The target is the ERV/ALR sulfhydryl oxidase domain of Erv1, a mitochondrial FAD-linked sulfhydryl oxidase from Schizosaccharomyces pombe.

Target sequence: RLPDVAELGRSTWTFLHAMAANFPKNPTPTQQNDMSSFLYNFSKFYPCWSCAEDLRIWMAKYGNSPRVDSRESLCEWICEAHNDVNERLGKPLFNCQVWSKKA

Starting antibody Fv, numbered sequentially along each chain: VH: QVQLVQSGAEVKKPGSSVKVSCKASGGNFNSHATSWVRQAPGQGLEYLGYIIPLIDAANYNEKFKGRVTITADKSTSTAYMELSSLRSEDTAVYYCARGRGSGSRSGYYFGVWGQGTMVTVSS VL: DVVMTQSPLSLPVTLGQPASISCRSSQSVVDSNGNTRLNWFQQRPGQSPRRLIYKVSDRDSGVPDRFSGSGSGTDFTLKISRVEAEDVGVYYCMQVYDWTVTFGQGTKLEIK

The two are predicted to dock like this:
Amino acid sequence: RLPDVAELGRSTWTFLHAMAANFPKNPTPTQQNDMSSFLYNFSKFYPCWSCAEDLRIWMAKYGNSPRVDSRESLCEWICEAHNDVNERLGKPLFNCQVWSKKA
Amino acid sequence: QVQLVQSGAEVKKPGSSVKVSCKASGGNFNSHATSWVRQAPGQGLEYLGYIIPLIDAANYNEKFKGRVTITADKSTSTAYMELSSLRSEDTAVYYCARGRGSGSRSGYYFGVWGQGTMVTVSS
Amino acid sequence: DVVMTQSPLSLPVTLGQPASISCRSSQSVVDSNGNTRLNWFQQRPGQSPRRLIYKVSDRDSGVPDRFSGSGSGTDFTLKISRVEAEDVGVYYCMQVYDWTVTFGQGTKLEIK
Repeated sequence: RLPDVAELGRSTWTFLHAMAANFPKNPTPTQQNDMSSFLYNFSKFYPCWSCAEDLRIWMAKYGNSPRVDSRESLCEWICEAHNDVNERLGKPLFNCQVWSKKA
Repeated sequence: QVQLVQSGAEVKKPGSSVKVSCKASGGNFNSHATSWVRQAPGQGLEYLGYIIPLIDAANYNEKFKGRVTITADKSTSTAYMELSSLRSEDTAVYYCARGRGSGSRSGYYFGVWGQGTMVTVSS
Repeated sequence: DVVMTQSPLSLPVTLGQPASISCRSSQSVVDSNGNTRLNWFQQRPGQSPRRLIYKVSDRDSGVPDRFSGSGSGTDFTLKISRVEAEDVGVYYCMQVYDWTVTFGQGTKLEIK
């Protein structure tokens, strides 16, 4: 049986945060390009079309494209992307400075 | 190191168009916004717009809406700015700029600038 | 529309003395994640602009420590602790918020 939207969302964020926490501290140019491409392609195929479109709109705002120059930058970016989704859902926002340090 | 190299100076007649290129070397071209700024002689900096090549998303300063088009070619890591219906007031040095995605202290805004392209509009 | 207002617009300074440039935004430039995307640029005569400060107070690579940035909310300051001859030029503040980028008018620093 396929997960509902809420279950899928929780699992997805768990994966994305874990992925970011394991990203290289000093990624190569190839690793940086691969990660940014992955995140954009992920946003295109995520199986909640309206959710994915909203994320892409947010990513198009100045300064909101994936930050992949370090593990710390990516962790912070994932937190900010998560906050964009939570804000639209009316959920509490994380303090991304404090949260990224816990990772 | 990220470097931005712009196309050469241009002289244009009023009513024509100009297309300035900005080739990036090094860094992550696709995920950075490439921005365009101009500076008329003796004047301050004026923002035109940006493009994020990865997303193929462009946004423009409202003042130039309808006259400016910003595009990118990912295969050549080159951004373009085209300004149409040129007037003498468009005489300026046109700069491209983008972030310098390096280390934990990187800035994602205007960390690297091109050398500038002088566009002169005269009758 | 965010308006960035610099003062003074012209700043004559004696070599070795401090300089201070103010930048005020017409509204808060702090995003929902608490980021303040306020930058300072230097443009020496005949050159492209160069970023000095980002995120209000973070010095860019290769920028001497005599340059410092501070401020919060709508009020921001660039300070040069000891002006050198190479500091002659025009200084701009700039903000990035949501879809917009706005420069201040510029402050021309001159050695008197």

Every structure here is predicted, and every binding outcome is computed from those structures rather than measured.

## Candidate 1

Would we regret ordering heavy G103P with light S32R?

Prediction: Probably; binding gets worse.

In CDR-H3, heavy Gly103 only grazes the target, whereas proline rests against target Ser65, Pro66 and Arg67. In CDR-L1, light Arg32 adds salt bridges to target Asp84 and Glu87. But the antibody shifts, and other heavy residues lose contacts with target Tyr62 and Ser65, which may outweigh the gains.

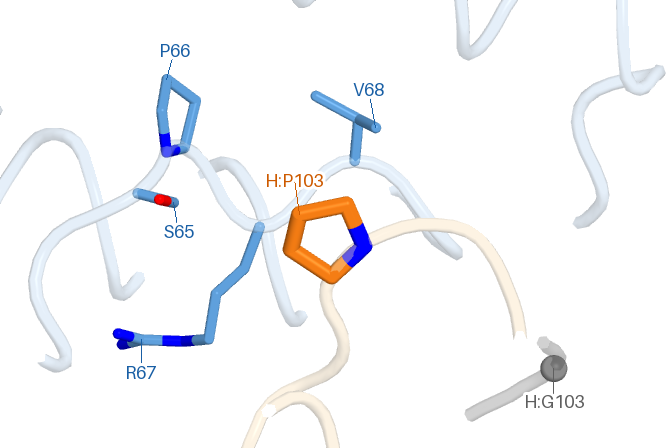
Heavy G103P by target Ser65 to Val68, with the old binder overlaid on the new pose, old side chain gray, new orange and target blue. Throughout, dashed lines are the polar contacts of just the one model drawn; the text follows the consensus of the predictions, so the two can differ.

## Candidate 2

Does the light D98N and W99S variant gain or lose affinity?

Prediction: Neither; affinity is about the same.

In CDR-L3, neutral light Asn98 gives up the aspartate's salt bridge to target Lys61. Light Ser99 loses the tryptophan's contact with target Ala60, but still meets Lys61 and hydrogen-bonds to the Tyr62 backbone, perhaps compensating. Neither mutation is kept.

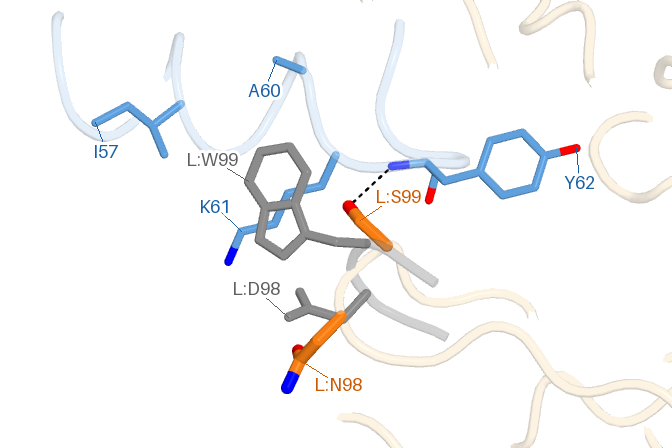
Light D98N and W99S beside target Ala60, Lys61 and Tyr62.

## Candidate 3

Do heavy I55L and A57S improve binding?

Prediction: No, they make it worse.

In CDR-H2, heavy Leu55 keeps the isoleucine's packing against target Tyr40, Met59 and Ala60, and adds Arg56. Heavy position 57 stays marginal. The cost may lie nearby, where the heavy chain loses packing against target Ser36 and Ser65, but neither mutation can be singled out.

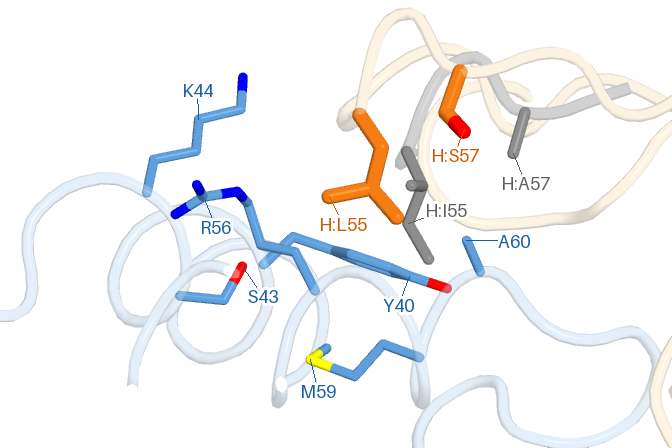
Heavy I55L and A57S near target Tyr40, Arg56, Met59 and Ala60.

## Candidate 4

What effect should we expect from heavy G103P alone?

Prediction: It should diminish binding.

Proline gains packing against target Ser65 and a backbone hydrogen bond to Val68, while heavy Ser31 and Ile52 lose their hold on that same serine. Proline restricts a backbone that glycine leaves flexible, and in this baseline its new contacts seem to come at its neighbours' expense.

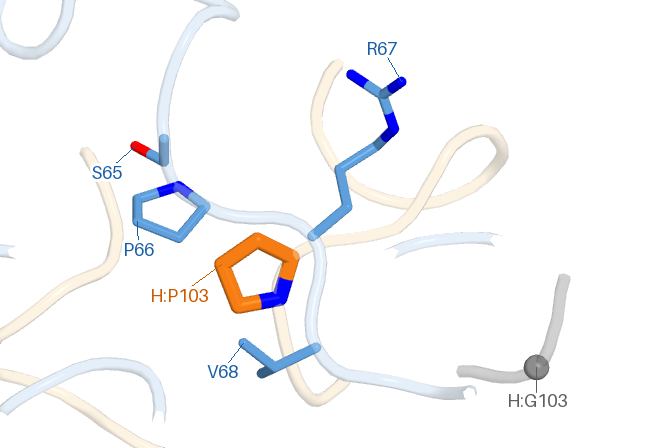
Heavy G103P by target Ser65 to Val68, with the old binder overlaid on the new pose.

## Candidate 5

Would heavy I55L with Y108I be an order to regret?

Prediction: Probably; binding weakens.

Heavy Ile108 still lies against target Arg67 and adds Ser65, but lacks the tyrosine's hydroxyl and loses the hydrogen bond to target Asp69. Heavy Leu55 trades target Met59 for Arg56. The pose also moves, so the lost bond is only one possible cause.

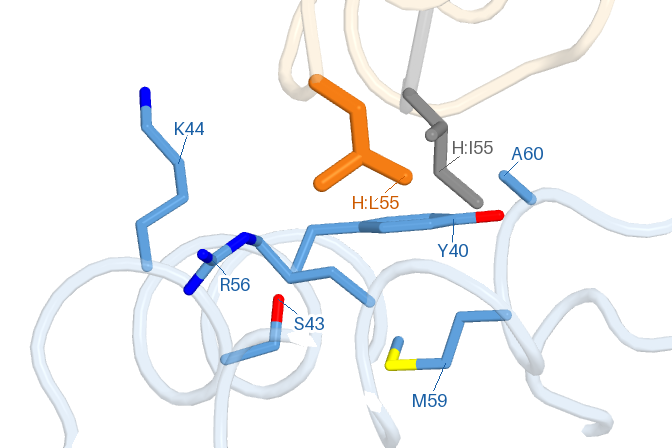
Heavy I55L among target Tyr40, Arg56, Met59 and Ala60.

## Candidate 6

Is affinity gained or lost with heavy I52M and G103N plus light N33K and V101W?

Prediction: It is lost, by a wide margin.

In the baseline, heavy Ile52 contacts target Ala60 and Ser65, light Asn33 hydrogen-bonds to target Asn83, and light Val101 sits against target Tyr62. A bulky tryptophan might crowd that tyrosine, but the variant cannot be placed reliably, leaving no new contacts to test the idea.

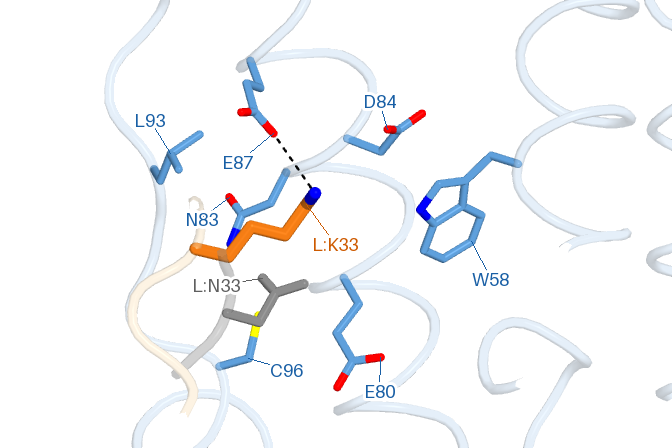
Light N33K with target Glu80, Asn83, Asp84 and Glu87.

## Candidate 7

Do heavy L54V, I55F, S104H and F110L improve binding?

Prediction: No, they probably make it worse.

The shorter heavy Val54 keeps target Tyr40 but loses Ser36, while its backbone bonds to Lys44. Heavy Phe55 adds target Arg56, heavy His104 gains a backbone hydrogen bond to target Asp69, and heavy Leu110 stays on target Tyr62. Losses elsewhere, including heavy Tyr108's bond to target Asp69, may tip the balance.

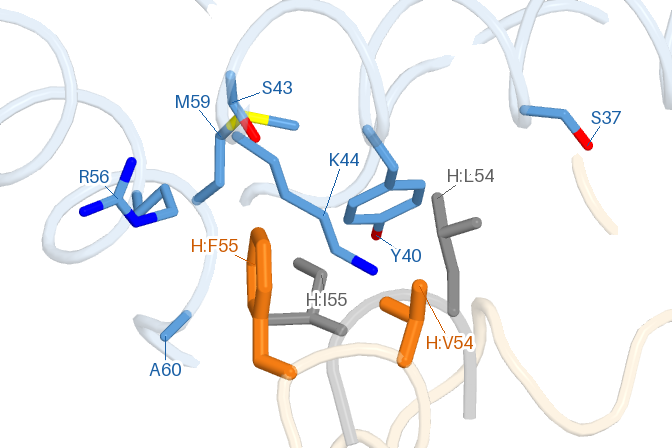
Heavy I55F and L54V near target Tyr40, Lys44, Arg56 and Met59.

## Candidate 8

In brief, what should heavy S35I and A57I do to binding?

Prediction: They are expected to diminish it.

Heavy Ser35 hydrogen-bonds to target Tyr62, whereas isoleucine can only press against it. Heavy Ile57 gains packing with target Arg56 and Ala60, but the pose shifts, and heavy Ala33 and Tyr50 lose their packing with target Tyr62. Replacing a small polar partner plausibly unsettles that pocket.

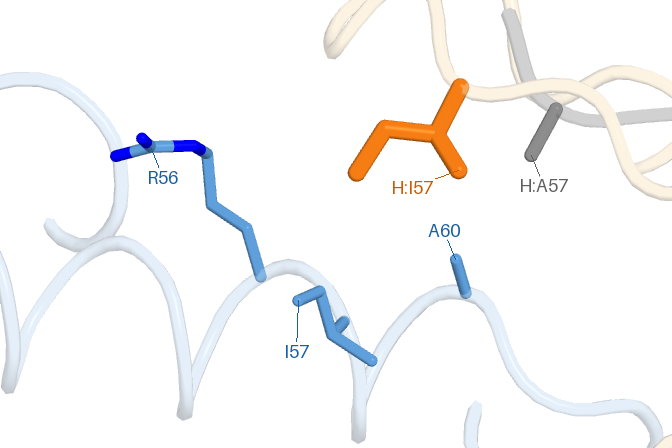
Heavy A57I beside target Arg56, Ile57 and Ala60.

## Candidate 9

Would we be sorry to have ordered heavy N28I with light N35Y?

Prediction: No, binding improves.

In CDR-H1, heavy Asn28 only brushes the target, while isoleucine settles against a helix at target Pro29, Gln32 and Asn33. Light Tyr35 exchanges the asparagine's hydrogen bond to target Glu80 for one to Glu76 and reaches Gln97. Added nonpolar surface and longer reach may both help. The pair enters the baseline.

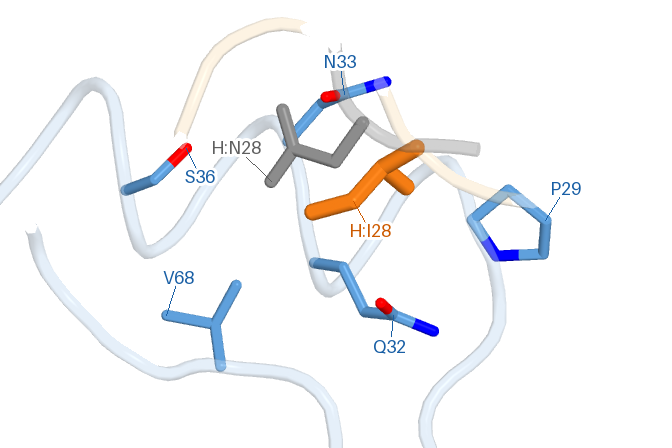
Heavy N28I beside target Pro29, Gln32 and Asn33.

## Candidate 10

Does affinity rise or fall with heavy S102G, Y108R and F110M plus light S32R?

Prediction: It rises.

Light Ser32 hydrogen-bonds to target Glu87; the longer, positive arginine forms salt bridges with both Asp84 and Glu87. Heavy Gly102 keeps the backbone bond to target Asp69, heavy Arg108 stays against target Arg67, and heavy Met110 eases away from target Tyr62. Charge pairing is an attractive explanation, though it is not tested alone. All four mutations carry forward.

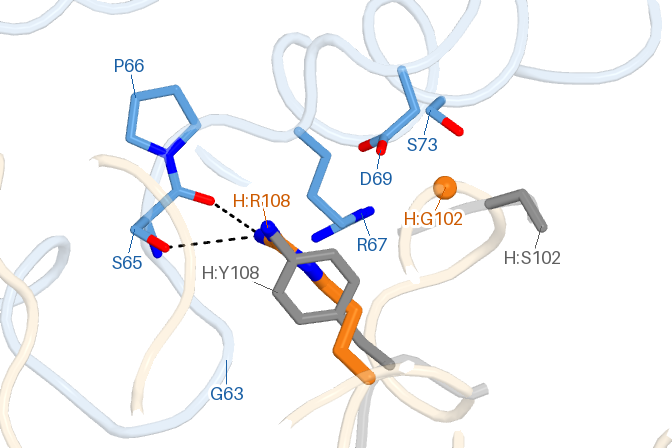
Heavy Y108R and S102G near target Gly63, Arg67 and Asp69.

## Candidate 11

Does heavy H32Y improve binding?

Prediction: Yes, slightly.

Heavy His32, in CDR-H1, has no consistent partner, and the larger tyrosine only skims target Ser65 and Asp69. The contacts do not clearly explain the gain. The mutation joins the baseline.

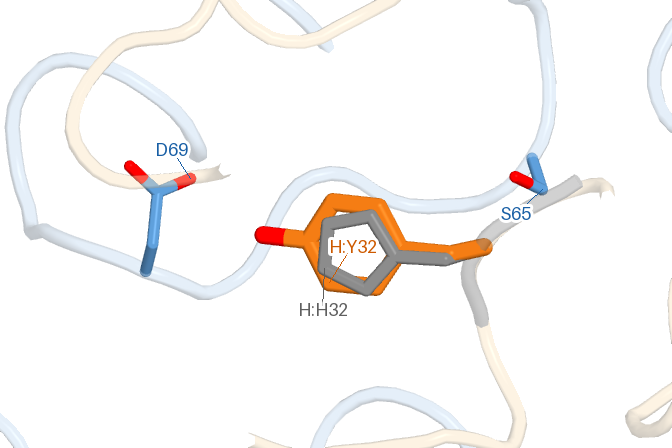
Heavy H32Y near target Ser65 and Asp69.

## Candidate 12

What is the expected effect of heavy G103P with light T100S?

Prediction: Essentially none.

Heavy Pro103 swaps the glycine's backbone bond to target Asp69 for one to Arg67 and meets Glu72. Light position 100 remains unengaged. New CDR-H3 backbone bonds to target Ser73 and Glu76 may offset a lost salt bridge between heavy Arg108 and target Glu80. The proline's earlier cost appears to depend on context. The baseline stands.

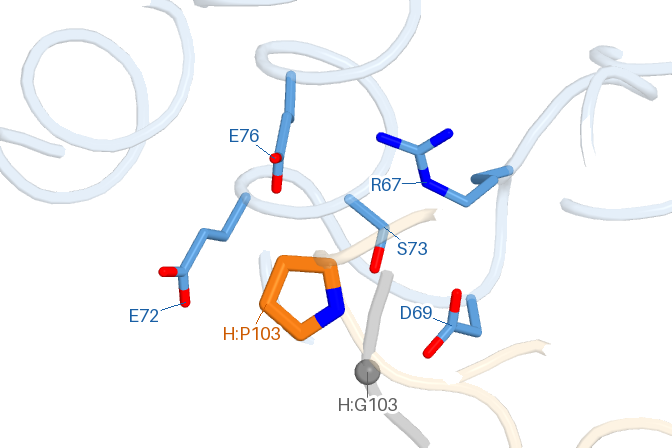
Heavy G103P near target Arg67, Asp69 and Glu72.

## Candidate 13

Would we regret ordering heavy I28T, S31R and G107N with light Y35H?

Prediction: Probably; binding gets worse.

Heavy Thr28 gives up the isoleucine's helix packing. Light His35 hydrogen-bonds to target Gln97 but loses Glu76 and Glu80. Heavy Arg31 bonds to target Gln32 and Asn33 instead of Ser65, and heavy position 107 stays unengaged. Shrinking both side chains introduced in candidate 9 plausibly contributes to the decline.

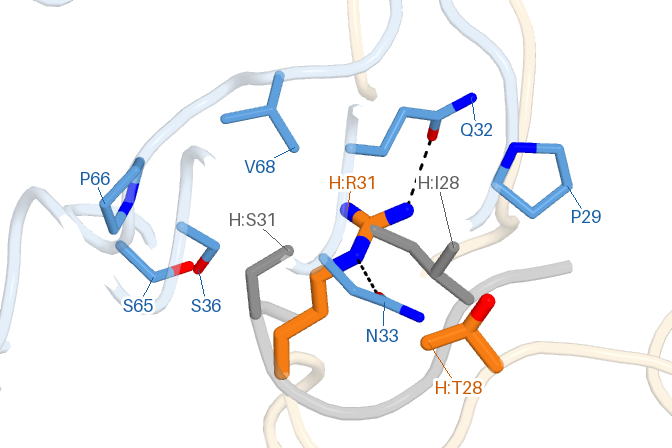
Heavy S31R and I28T near target Pro29, Gln32, Asn33 and Ser65.

## Candidate 14

Does the heavy I52V, G103P, R105P and R108Y variant gain or lose affinity?

Prediction: Neither; affinity is roughly unchanged.

The smaller heavy Val52 largely withdraws from target Ala60 and Ser65. Heavy Tyr108 loses the salt bridge to target Glu80 but hydrogen-bonds to Val68 and Asp69, and removes a positive charge beside Arg67. Heavy Pro103 meets target Glu72, and heavy Pro105 meets target Arg67 and Glu80. The trades seem to cancel, and none is kept.

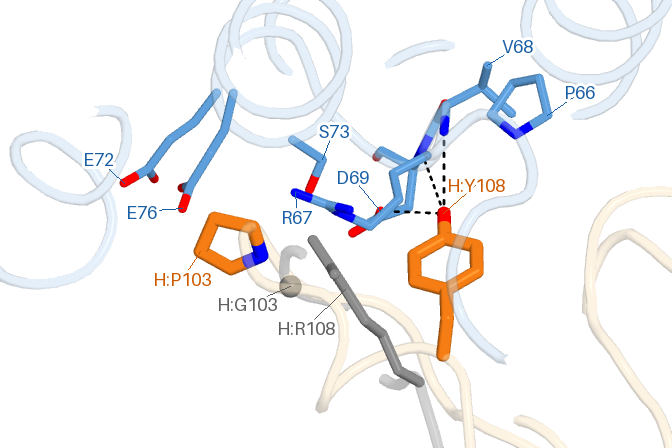
Heavy R108Y and G103P near target Arg67, Val68, Asp69 and Glu72.

## Candidate 15

Do heavy I28Y, G103R, S104Y and Y109N improve binding?

Prediction: No, they are roughly neutral.

Heavy Tyr28 leaves target Pro29 but hydrogen-bonds to Asn33 and Ser36. Heavy Arg103 gains salt bridges to target Glu72 and Glu76, while heavy Tyr104 replaces a hydrogen bond to target Glu76 with packing. Heavy Asn109, however, loses nearly all the tyrosine's contact with target Tyr62 and Gly63, perhaps cancelling the gains. The baseline stays.

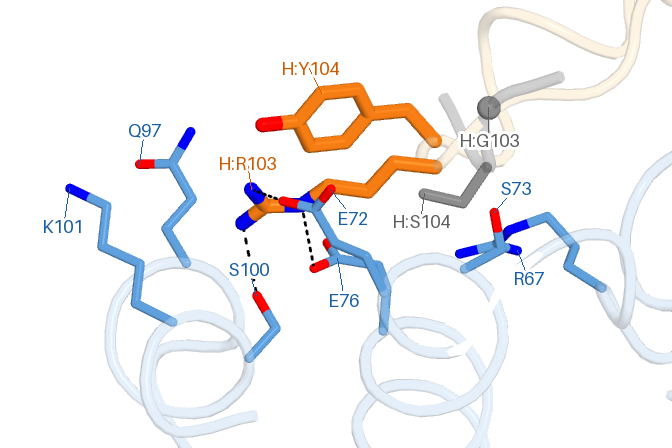
Heavy G103R and S104Y near target Arg67, Glu72, Ser73 and Glu76.

## Candidate 16

Briefly, what should we expect of heavy I55L with R105K?

Prediction: No appreciable effect on binding.

Heavy Leu55 keeps target Tyr40 and Met59 and adds Ala60. Heavy position 105 stays positive and without a lasting partner. Leucine, earlier part of two candidates predicted to bind worse, seems tolerable in this setting. Neither mutation is adopted.

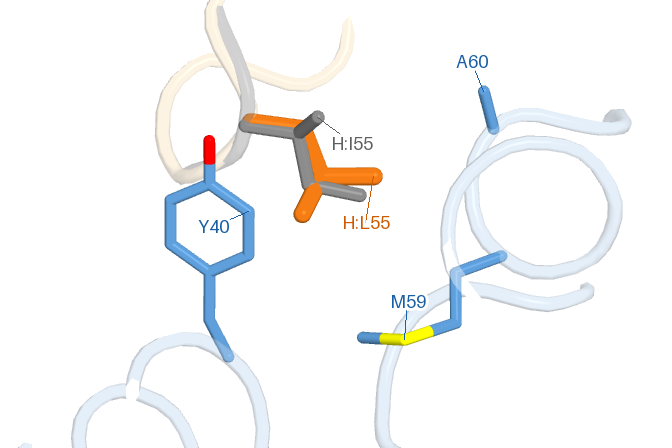
Heavy I55L beside target Tyr40, Met59 and Ala60.

## What the predictions favor

The best design is candidate 11, with a confidently modelled interface and far better predicted binding than the start. It carries heavy N28I, H32Y, S102G, Y108R and F110M, and light S32R and N35Y.

Final sequence: VH: QVQLVQSGAEVKKPGSSVKVSCKASGGIFNSYATSWVRQAPGQGLEYLGYIIPLIDAANYNEKFKGRVTITADKSTSTAYMELSSLRSEDTAVYYCARGRGGGSRSGRYMGVWGQGTMVTVSS VL: DVVMTQSPLSLPVTLGQPASISCRSSQSVVDRNGYTRLNWFQQRPGQSPRRLIYKVSDRDSGVPDRFSGSGSGTDFTLKISRVEAEDVGVYYCMQVYDWTVTFGQGTKLEIK

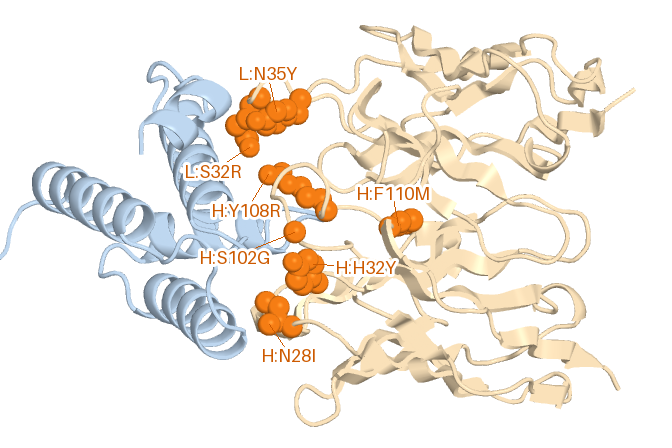
The whole final complex, target pale blue and binder pale orange, with side chains that differ from the start as orange spheres.

The predictions favor a binder that surrounds target Tyr62. Small, polar heavy Ser35 hydrogen-bonds to it, aromatic heavy Tyr50 and Tyr109 engage its backbone and pack against it, and heavy Ala33 and Met110 with light Val96 and Val101 supply nonpolar walls. Alongside, aliphatic heavy Ile52, Leu54 and Ile55 cover the surface around target Tyr40, Met59 and Ala60.

The predicted gains come mostly from grouped mutations around this core, so individual credit is uncertain. They favor a hydrophobic side chain at heavy 28 against target Pro29, Gln32 and Asn33, a tyrosine at light 35 reaching target Glu76 and Gln97, and an arginine at light 32 facing target Asp84 and Glu87. Glycines at heavy 102 and 103 offer backbone bonds to target Asp69, though CDR-H3 tolerates several alternatives in the final baseline.

The predictions argue against combinations that put bulk at heavy 35 or light 101, shrink heavy 28 and light 35, or gain peripheral contacts while loosening the hold on target Tyr62 and Ser65.